# Side-chain edits at an antibody interface with a PrtN family protein

An arginine near the C-terminus of the target, a pyocin activator PrtN family protein from Gammaproteobacteria, met both chains of the starting antibody Fv. All structures and binding effects described here were inferred by computation, not observed.

Target sequence: MTSLLGSPSTKSLLAAKYNYQPLIPLSEVAEEYLGLTPNTAKRKARNSELPFPVVRLGESQKLPWYVSFDHLASFIERQLCESHQDWCRMQP

Starting Fv: VH: QVQLQESGPGLVKPSETLSLTCTVSGGSISSGSWSWIRQPPGKGLEWIGYIFNSGRTRYNPSLKSRVTISVDTAKNQFSLNLNSVTAADTAVYYCAREAPIKLLGRPIFAGMDVWGQGTPVTVSS VL: DIVMTQSPLSLPVTPGEPASMSCRSSQSLLAGKGITFLDWYLQKPGQSPQLLIYLASKRASGVSDRFSGSGSGTNFTLKISRVEAEDVGVYYCMQSLKGPLTFGPGTKVDIK

Co-folded model of the target and the binder:
């Protein structure tokens, strides 16, 4: 069954949501997609415990963490496709 | 390389609960599909169930009333509890991972590419 | 439940010669985009099962090109082009299209 949720229109909607930015501050995605507080998100970023790679673009500890749009979109698409496969397995 | 290892008691009394743990190394359990499979002596393989996305569980209907699969993310382990065991539950128990692959650009699970070495469990008085 | 059957249940082989075995499902294993959710496993004596073939025809990493899988729908074949002594064991097919995930009864391959 073709997934309707992994189409290019989903990626286009996500791009528009984030104003077509190639890097998205972790603070904008942590609560919505991961249910994490800002402090928990920063701790997980430092420890490479997030479900996608993140980066600081300099040496200062005051700089924000970012996730690339491509990594965020890939993460969302993976969750959608794998959940759809599980859902298909459960249908009569 | 992802590796799986079963652990738990090899002998369980009838009517009691069989409890097994699978320890994952070389990868994170917080994503993916993690199965339990069993094989009675001299017989074929039976899928028991899986835990998916660290919380969603699916069970073989033949065992559903007696089985619970759970995850401990901090220990990178997933576990099997099988209640009210009888001699019919005597088997080697395996844990296994479904391979996360990409097909036509889409992530899916296909094939159990990593298995534990198996742990024999005998149900006997 | 999708019932998986295999034939033959016992397959004596001679090293150097080809071997072939079959798997049949009670329902089509063909999903969208031409994807067929059929796997083959080898369980060597005293060992855990190991994945040989996934999605009916794709070889798992590290598996010899002597192994090939084919078939679609409800009929599937595993072939070994030249049998070697280490190919001894029980070969299981498994479907992963629908829960519960189900295995065939196995084909036991032994040297003559």
């Amino acid at each position: 069954m073709t997934s309707l949720l992994g189409s290019p229109s989903t990626k286009s909607l996500l791009a528009a949501k984030y104003n077509y930015q190639p890097l998205i501050p972790l603070s904008e995605v942590a609560e919505e997609y991961l249910g994490l507080t800002p402090n928990t998100a920063k701790r997980k970023a430092r420890n490479s415990e997030l479900p996608f790679p993140v980066v600081r673009l300099g040496e200062s500890q005051k700089l924000p963490w970012y996730v690339s749009f491509d990594h965020l979109a890939s993460f969302i698409e993976r969750q959608l496709c794998e959940s759809h496969q599980d859902w298909c397995r459960m249908q009569p | 390389q992802v590796q799986l290892q079963e652990s738990g008691p090899g002998l369980v009394k009838p009517s009691e609960t069989l409890s097994l743990t699978c320890t994952v190394s070389g990868g994170s359990i917080s994503s993916g599909s993690w199965s339990w499979i069993r094989q009675p002596p001299g017989k074929g393989l039976e899928w028991i169930g899986y835990i998916f996305n660290s919380g969603r569980t699916r069970y073989n209907p033949s065992l559903k009333s007696r089985v619970t699969i759970s995850v401990d993310t901090a220990k990178n382990q997933f576990s099997l509890n099988l209640n009210s065991v009888t001699a019919a539950d005597t088997a080697v128990y395996y844990c296994a991972r479904e391979a996360p692959i990409k097909l036509l650009g889409r992530p899916i699970f296909a094939g159990m590419d990593v298995w534990g070495q198996g742990t024999p469990v005998t149900v006997s008085s | 439940d999708i019932v998986m059957t295999q034939s033959p249940l016992s397959l004596p082989v001679t090293p150097g010669e080809p071997a072939s075995m079959s798997c049949r499902s009670s329902q089509s294993l063909l999903a969208g985009k031409g994807i067929t959710f059929l796997d083959w496993y080898l369980q060597k004596p005293g060992q855990s099962p190991q994945l040989l073939i996934y999605l009916a025809s794709k070889r798992a990493s590290g598996v010899s090109d002597r192994f090939s899988g084919s078939g679609s729908g409800t009929n599937f074949t595993l072939k070994i082009s030249r049998v070697e002594a280490e190919d001894v064991g029980v070969y299981y097919c498994m479907q992963s299209l629908k829960g519960p995930l189900t295995f065939g009864p196995g084909t036991k391959v032994d040297i003559k």

Binder residues are marked HC (heavy chain) or LC (light chain), and unmarked residues belong to the target. Numbering is sequential along each chain. Each step edited the best design so far, called the parent.

## Step 1: HC E98W/HC R106N/LC G99E

HC E98 formed a salt bridge with R89, LC G99 shared a backbone hydrogen bond with it, and HC R106 grazed G6 and C81. Relative to the parent, the edits greatly weakened the predicted association. No reliable pose emerged, but replacing the arginine's acidic partner with bulky tryptophan was a plausible cause.

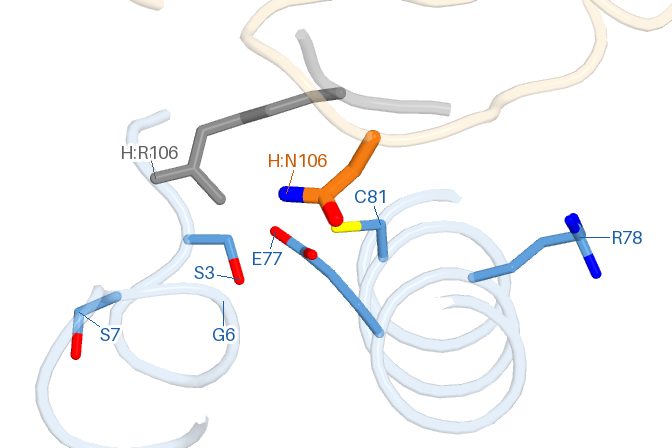
HC R106N overlaid on the parent's pose near S3, G6, E77 and C81, with the old side chain gray, the new one orange and target residues blue. Dashes in these pictures mark polar contacts in a single prediction; only those that persist from model to model count as bonds in the text.

## Step 2: HC N53G/HC R58N/LC K98L

HC N53 brushed Q79, E82 and S83, HC R58 paired with D86 and lay against M90, and LC K98 hydrogen-bonded to the backbone of C88 and Q91. Against the parent baseline, computed affinity fell sharply. The complex could not be modelled confidently, though losing two basic contact residues probably contributed.

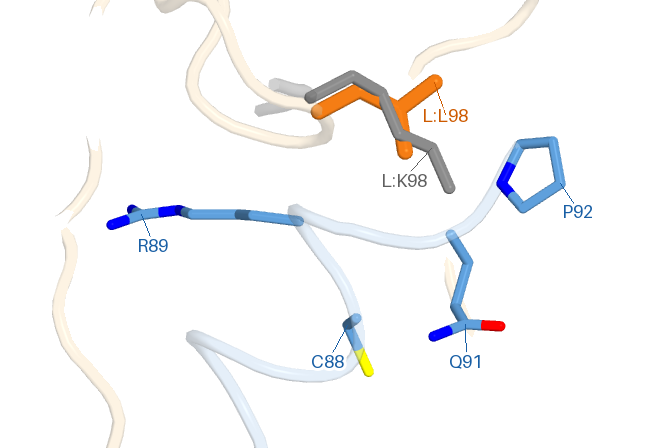
LC K98L beside C88, R89, Q91 and P92.

## Step 3: HC N53F/HC P100S/HC P107Y

HC N53 made only glancing contacts, HC P100 had no steady partner, and HC P107 rested on R78 and C81. Introducing the edits improved predicted binding, and the variant became the parent.

In a shifted pose, HC F53 met L34, HC S100 hydrogen-bonded to E82, and HC Y107 covered E77, R78 and C81. HC S28 gained E49 and L50, while HC F52 left S83. Broader aromatic packing and a hydroxyl facing a carboxylate may both have helped, but no edit was isolated.

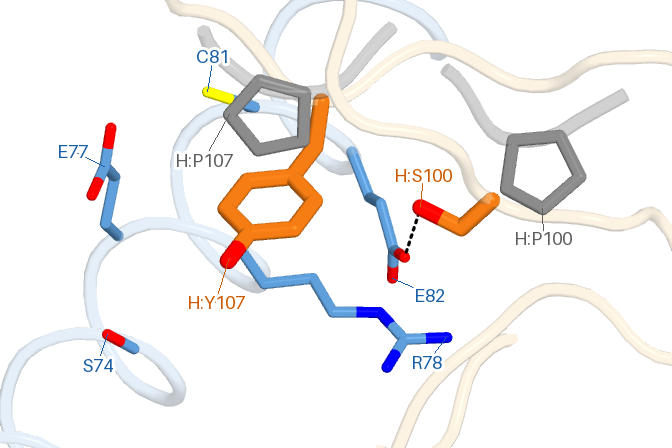
HC P107Y/HC P100S with S74, E77, R78, C81 and E82.

## Step 4: HC Y50I/LC F37V

HC Y50 hydrogen-bonded to D86 and R89, and LC F37 leaned on Q85. The edited binder was predicted to underperform the parent by a wide margin and had no dependable pose. The shorter aliphatic side chains presumably could not replace the rings' reach or the tyrosine's hydroxyl.

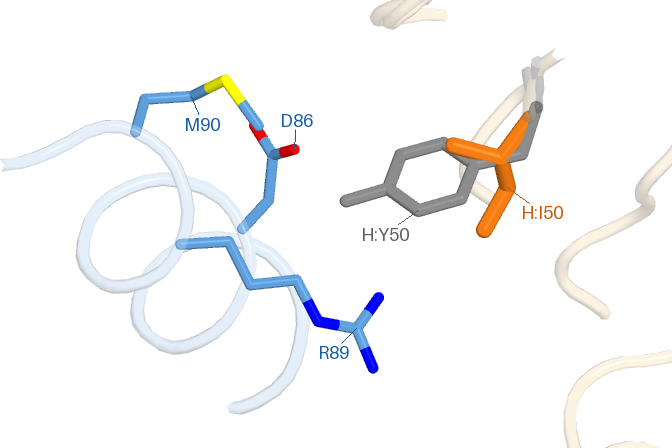
HC Y50I overlaid on the parent's pose near D86, R89 and M90.

## Step 5: HC G32Y/HC Y50F/HC F109T

The HC G32 backbone hydrogen-bonded to E82, HC Y50 bridged D86 and R89, and HC F109 lay across E82 and Q85. Predicted affinity was severely compromised, and the pose was uncertain. Crowding at the glycine site, the missing tyrosine hydroxyl or lost aromatic packing could each have been responsible.

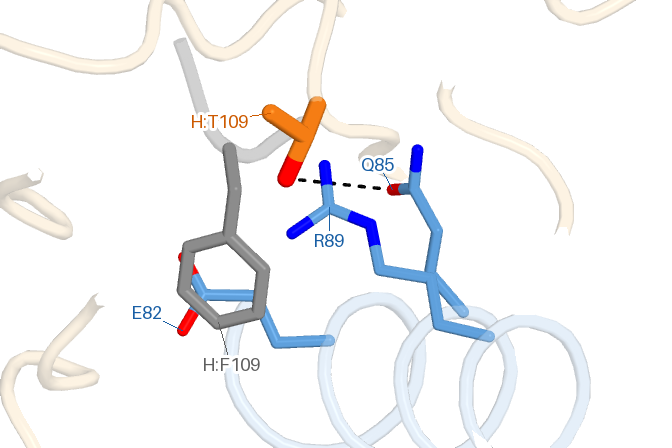
HC F109T with E82, Q85 and R89.

## Step 6: HC G27A/HC Y107H/LC S96T

HC G27 skimmed S48 and E49, HC Y107 spanned E77, R78 and C81, and the LC S96 backbone hydrogen-bonded to R89. The change seemed to hurt modelled binding. LC T96 kept its bond, but HC A27 had no stable contact and HC H107 reached only R78. HC F53 gained Q79, while framework contacts with L36 and K44 disappeared. The smaller ring may have covered the helix less well.

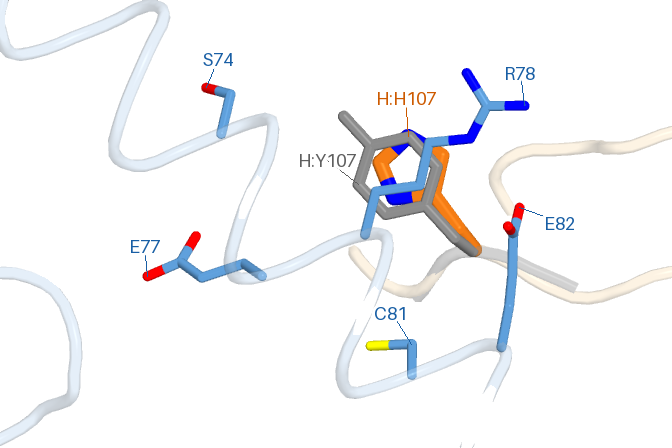
HC Y107H with S74, E77, R78, C81 and E82.

## Step 7: HC G27K/LC L97I/LC G99N

HC G27 lay at the fringe of S48 and E49, LC L97 grazed R89, and LC G99 bonded to that arginine's backbone. Computed association was much weaker than the parent's, with no credible pose. None of the old residues made substantial side-chain contacts, so the size of the loss went unexplained.

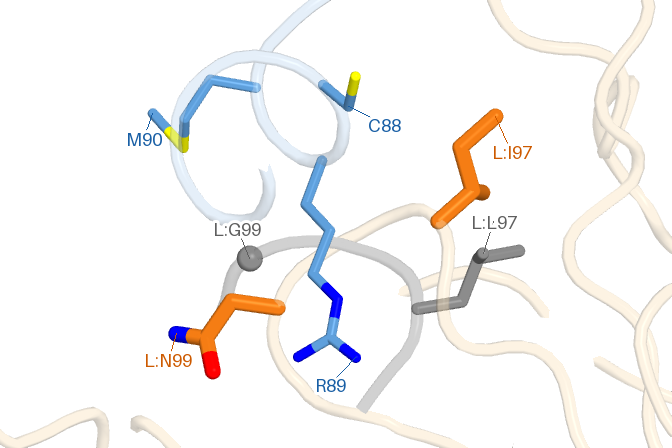
LC L97I/LC G99N beside C88, R89 and M90.

## Step 8: HC F53N/HC E98L

HC F53 touched L34, and HC E98 paired with R89. With the parent as baseline, the edits lowered predicted affinity steeply. No trustworthy pose remained. Leucine cannot balance the arginine's charge, a likely cost that could not be separated from removal of the phenyl ring.

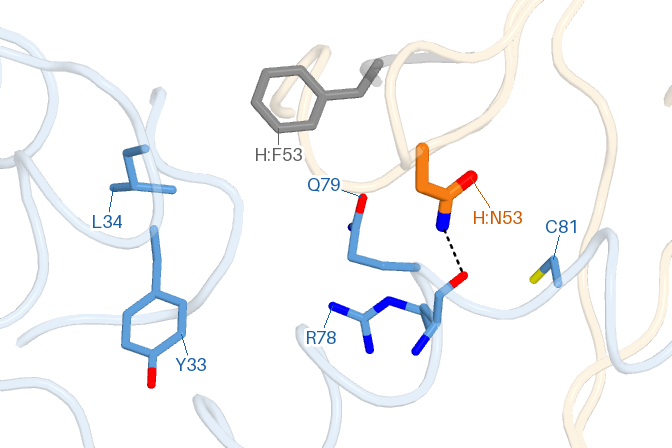
HC F53N with Y33, L34, R78, Q79 and C81.

## Step 9: HC E98D/LC G99A

Both original residues engaged R89, HC E98 through charge and LC G99 through its backbone. The edits brought a large decline in predicted binding and left the pose unresolved. Aspartate keeps the charge but is one methylene shorter, so reach may have mattered, although the alanine could also have contributed.

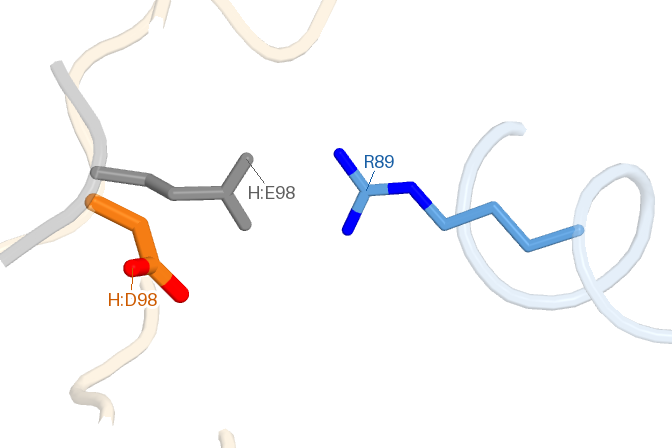
HC E98D overlaid on the parent's pose beside R89.

## Step 10: HC S33L/HC F53N/HC R56N

HC S33 had no regular partner, HC F53 met L34, and HC R56 formed a salt bridge with D86. This binder was predicted to underperform the parent. Its pose moved, with HC L33 grazing R89, HC N53 hydrogen-bonding to Q79 and HC N56 making no lasting contact. HC S28 also left E49 and L50. The new bond apparently did not repay the lost salt bridge and packing.

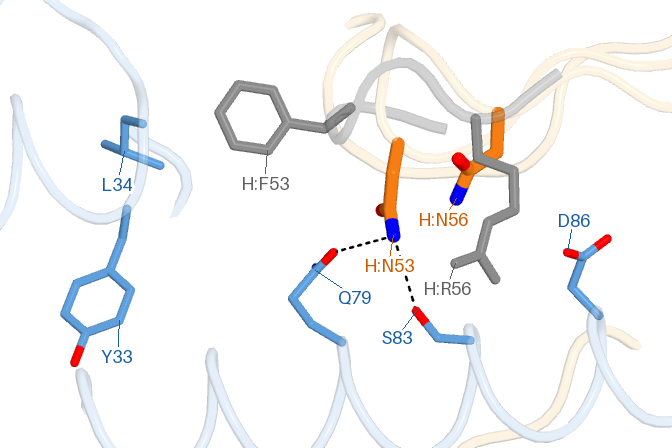
HC F53N/HC R56N with Y33, L34, Q79, S83 and D86.

## Step 11: HC K102S/LC G99L

HC K102 formed a salt bridge with E77, while LC G99 offered R89 only its backbone. Predicted affinity was improved, and both edits were carried forward.

LC L99 kept the backbone bond and added packing against R89 and M90, whereas HC S102 had no steady contact. HC S30 and HC S100 gained backbone bonds to Q79 and R78, respectively, and HC S28 released E49 and L50. Leucine suits methionine and the aliphatic stem of arginine, which may have outweighed the lost salt bridge, but neither edit was tested alone.

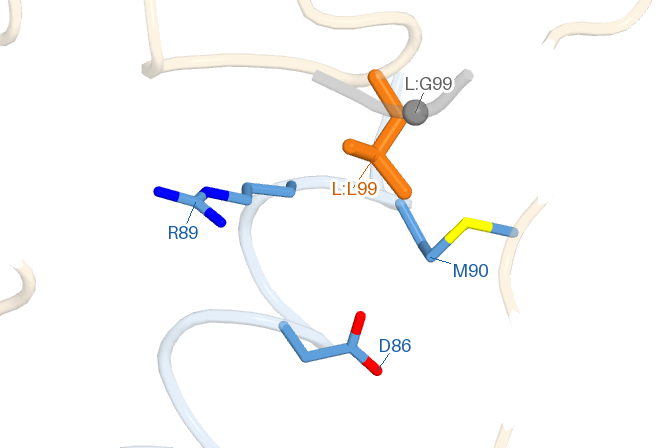
LC G99L beside D86, R89 and M90.

## Step 12: LC T36I/LC L99I

LC T36 had no persistent contact, and LC L99 sat against R89 and M90. The change appeared to hurt predicted binding. LC I36 remained unengaged, LC I99 preserved the leucine's interactions, and HC Y50 and HC T73 gained contacts with R89 and K44, respectively. The contacts did not explain the decline.

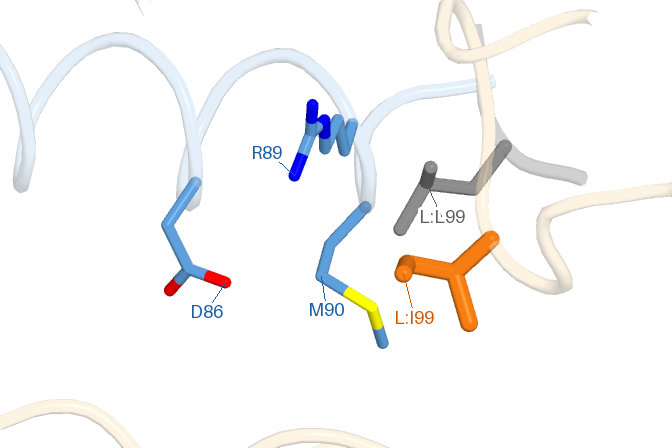
LC L99I beside D86, R89 and M90.

## Step 13: HC G32N/HC F53S

The HC G32 backbone bonded to E82, while HC F53 had no steady contact in this parent. The edits weakened the modelled association. Neither new residue engaged the target consistently, and hydrogen bonds from HC S30 to Q79 and HC Y50 to D86 were lost. A side chain at the glycine site may have displaced neighbouring loops, although the ring was removed at the same time.

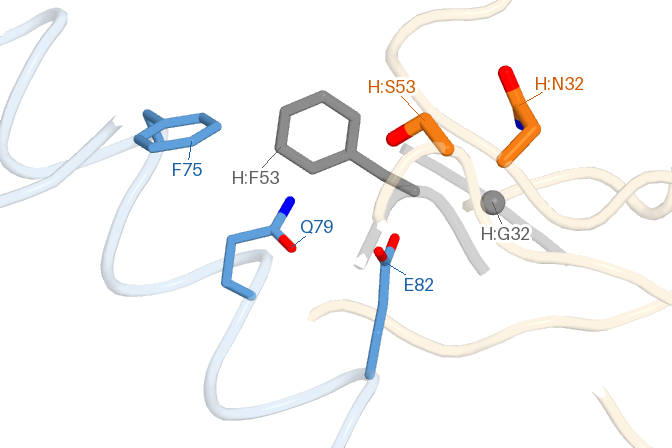
HC G32N/HC F53S with F75, Q79 and E82.

## Step 14: HC S30L/HC L103F/LC L99I

HC S30 touched P51 and bonded to Q79 through its backbone, HC L103 had no stable partner, and LC L99 contacted R89 and M90. Computed affinity stayed near baseline, and the parent was retained. HC L30 nestled among L36, K44, L50 and P51, HC S28 regained E49 and L50, HC F103 stayed unengaged, and LC I99 kept the existing contacts. The added packing may have been offset by losing the Q79 bond or by the other edits.

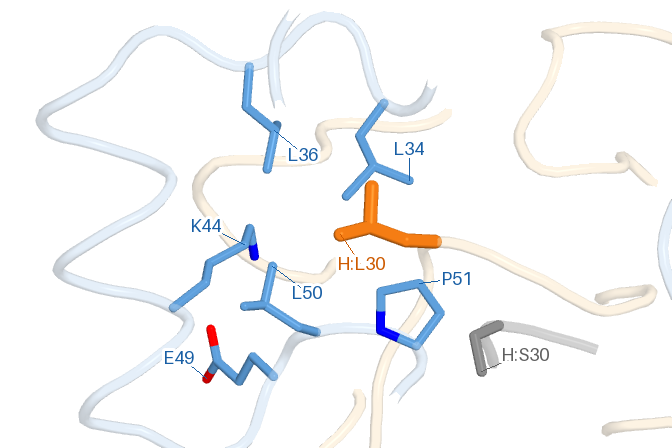
HC S30L with L34, L36, K44, E49, L50 and P51.

## Step 15: HC Y107S/HC I108T/LC L101F

HC Y107 covered E77, R78 and C81, HC I108 brushed Q85, and LC L101 flanked R89. Introducing the edits caused a steep decline in expected binding, with no reliable pose. Stripping a ring from the helix surface and crowding the arginine were both plausible causes.

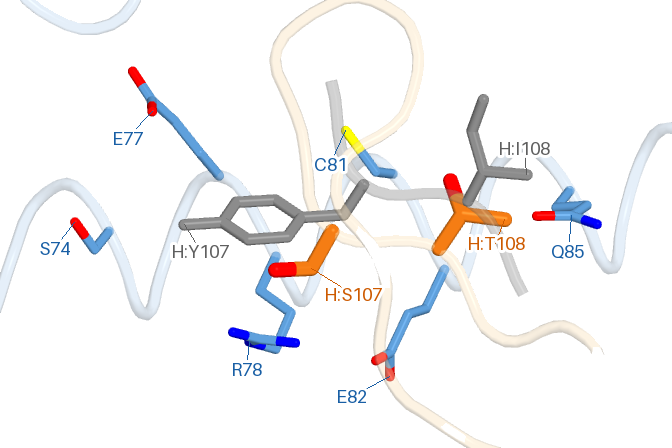
HC Y107S/HC I108T overlaid on the parent's pose near E77, R78, C81 and Q85.

## Step 16: HC S30L/HC A99G/LC L99I

HC S30 contacted P51 and Q79, HC A99 had no steady partner, and LC L99 lay against R89 and M90. The variant was predicted to outbind the parent and replaced it.

HC L30 settled on L50 and P51, HC S28 recovered E49 and L50, and LC I99 retained the leucine's contacts. This design differed from that of step 14 only in carrying HC A99G instead of HC L103F. HC G99 made no consistent contact, so an indirect effect on the shape of CDR-H3 was possible.

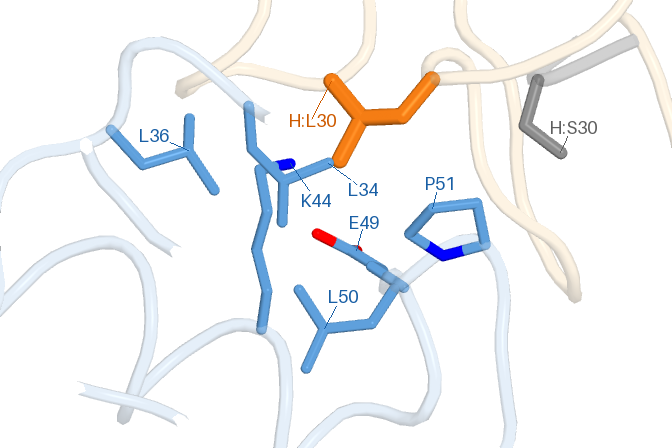
HC S30L amid L34, L36, K44, E49, L50 and P51.

## Final design and target preferences

Step 16 gave the best design, predicted to bind far better than the start. It carried HC S30L/N53F/A99G/P100S/K102S/P107Y and LC G99I.

Final Fv: VH: QVQLQESGPGLVKPSETLSLTCTVSGGSILSGSWSWIRQPPGKGLEWIGYIFFSGRTRYNPSLKSRVTISVDTAKNQFSLNLNSVTAADTAVYYCAREGSISLLGRYIFAGMDVWGQGTPVTVSS VL: DIVMTQSPLSLPVTPGEPASMSCRSSQSLLAGKGITFLDWYLQKPGQSPQLLIYLASKRASGVSDRFSGSGSGTNFTLKISRVEAEDVGVYYCMQSLKIPLTFGPGTKVDIK

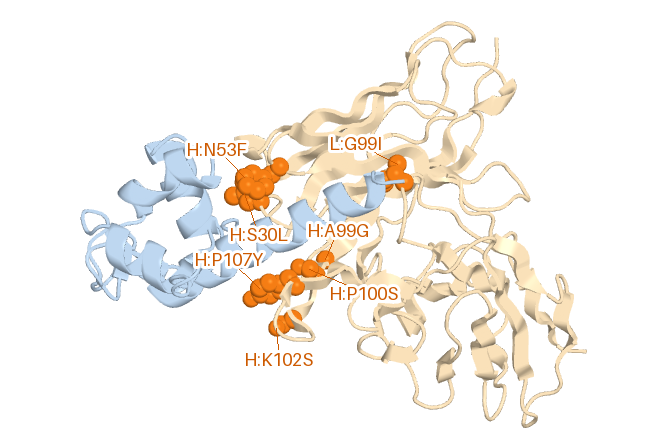
The final complex, with the target pale blue, the binder pale orange and side chains that differ from the start as orange spheres.

The predictions favored enclosing R89 with a glutamate at HC 98, a tyrosine at HC 50, a leucine at LC 101 and backbone bonds from LC 96 and LC 99. Leucine or isoleucine at LC 99 extended the packing to M90. Nearby, they favored arginines at HC 56 and HC 58 for D86, and lysine at LC 98 for the backbone at the helix end.

Along the helix, the preferred designs placed aromatic rings at HC 107, HC 109 and LC 37, with glycine at HC 32 and serine at HC 100 facing E82. Hydrophobic side chains at HC 30 and HC 53 reached the patch formed by L34, L50, P51 and F75.

Because edits always came in groups, these assignments remained inferences. The predictions argued against shortening or neutralising HC E98, removing the partners of D86, shrinking the interface rings or adding a side chain at HC G32.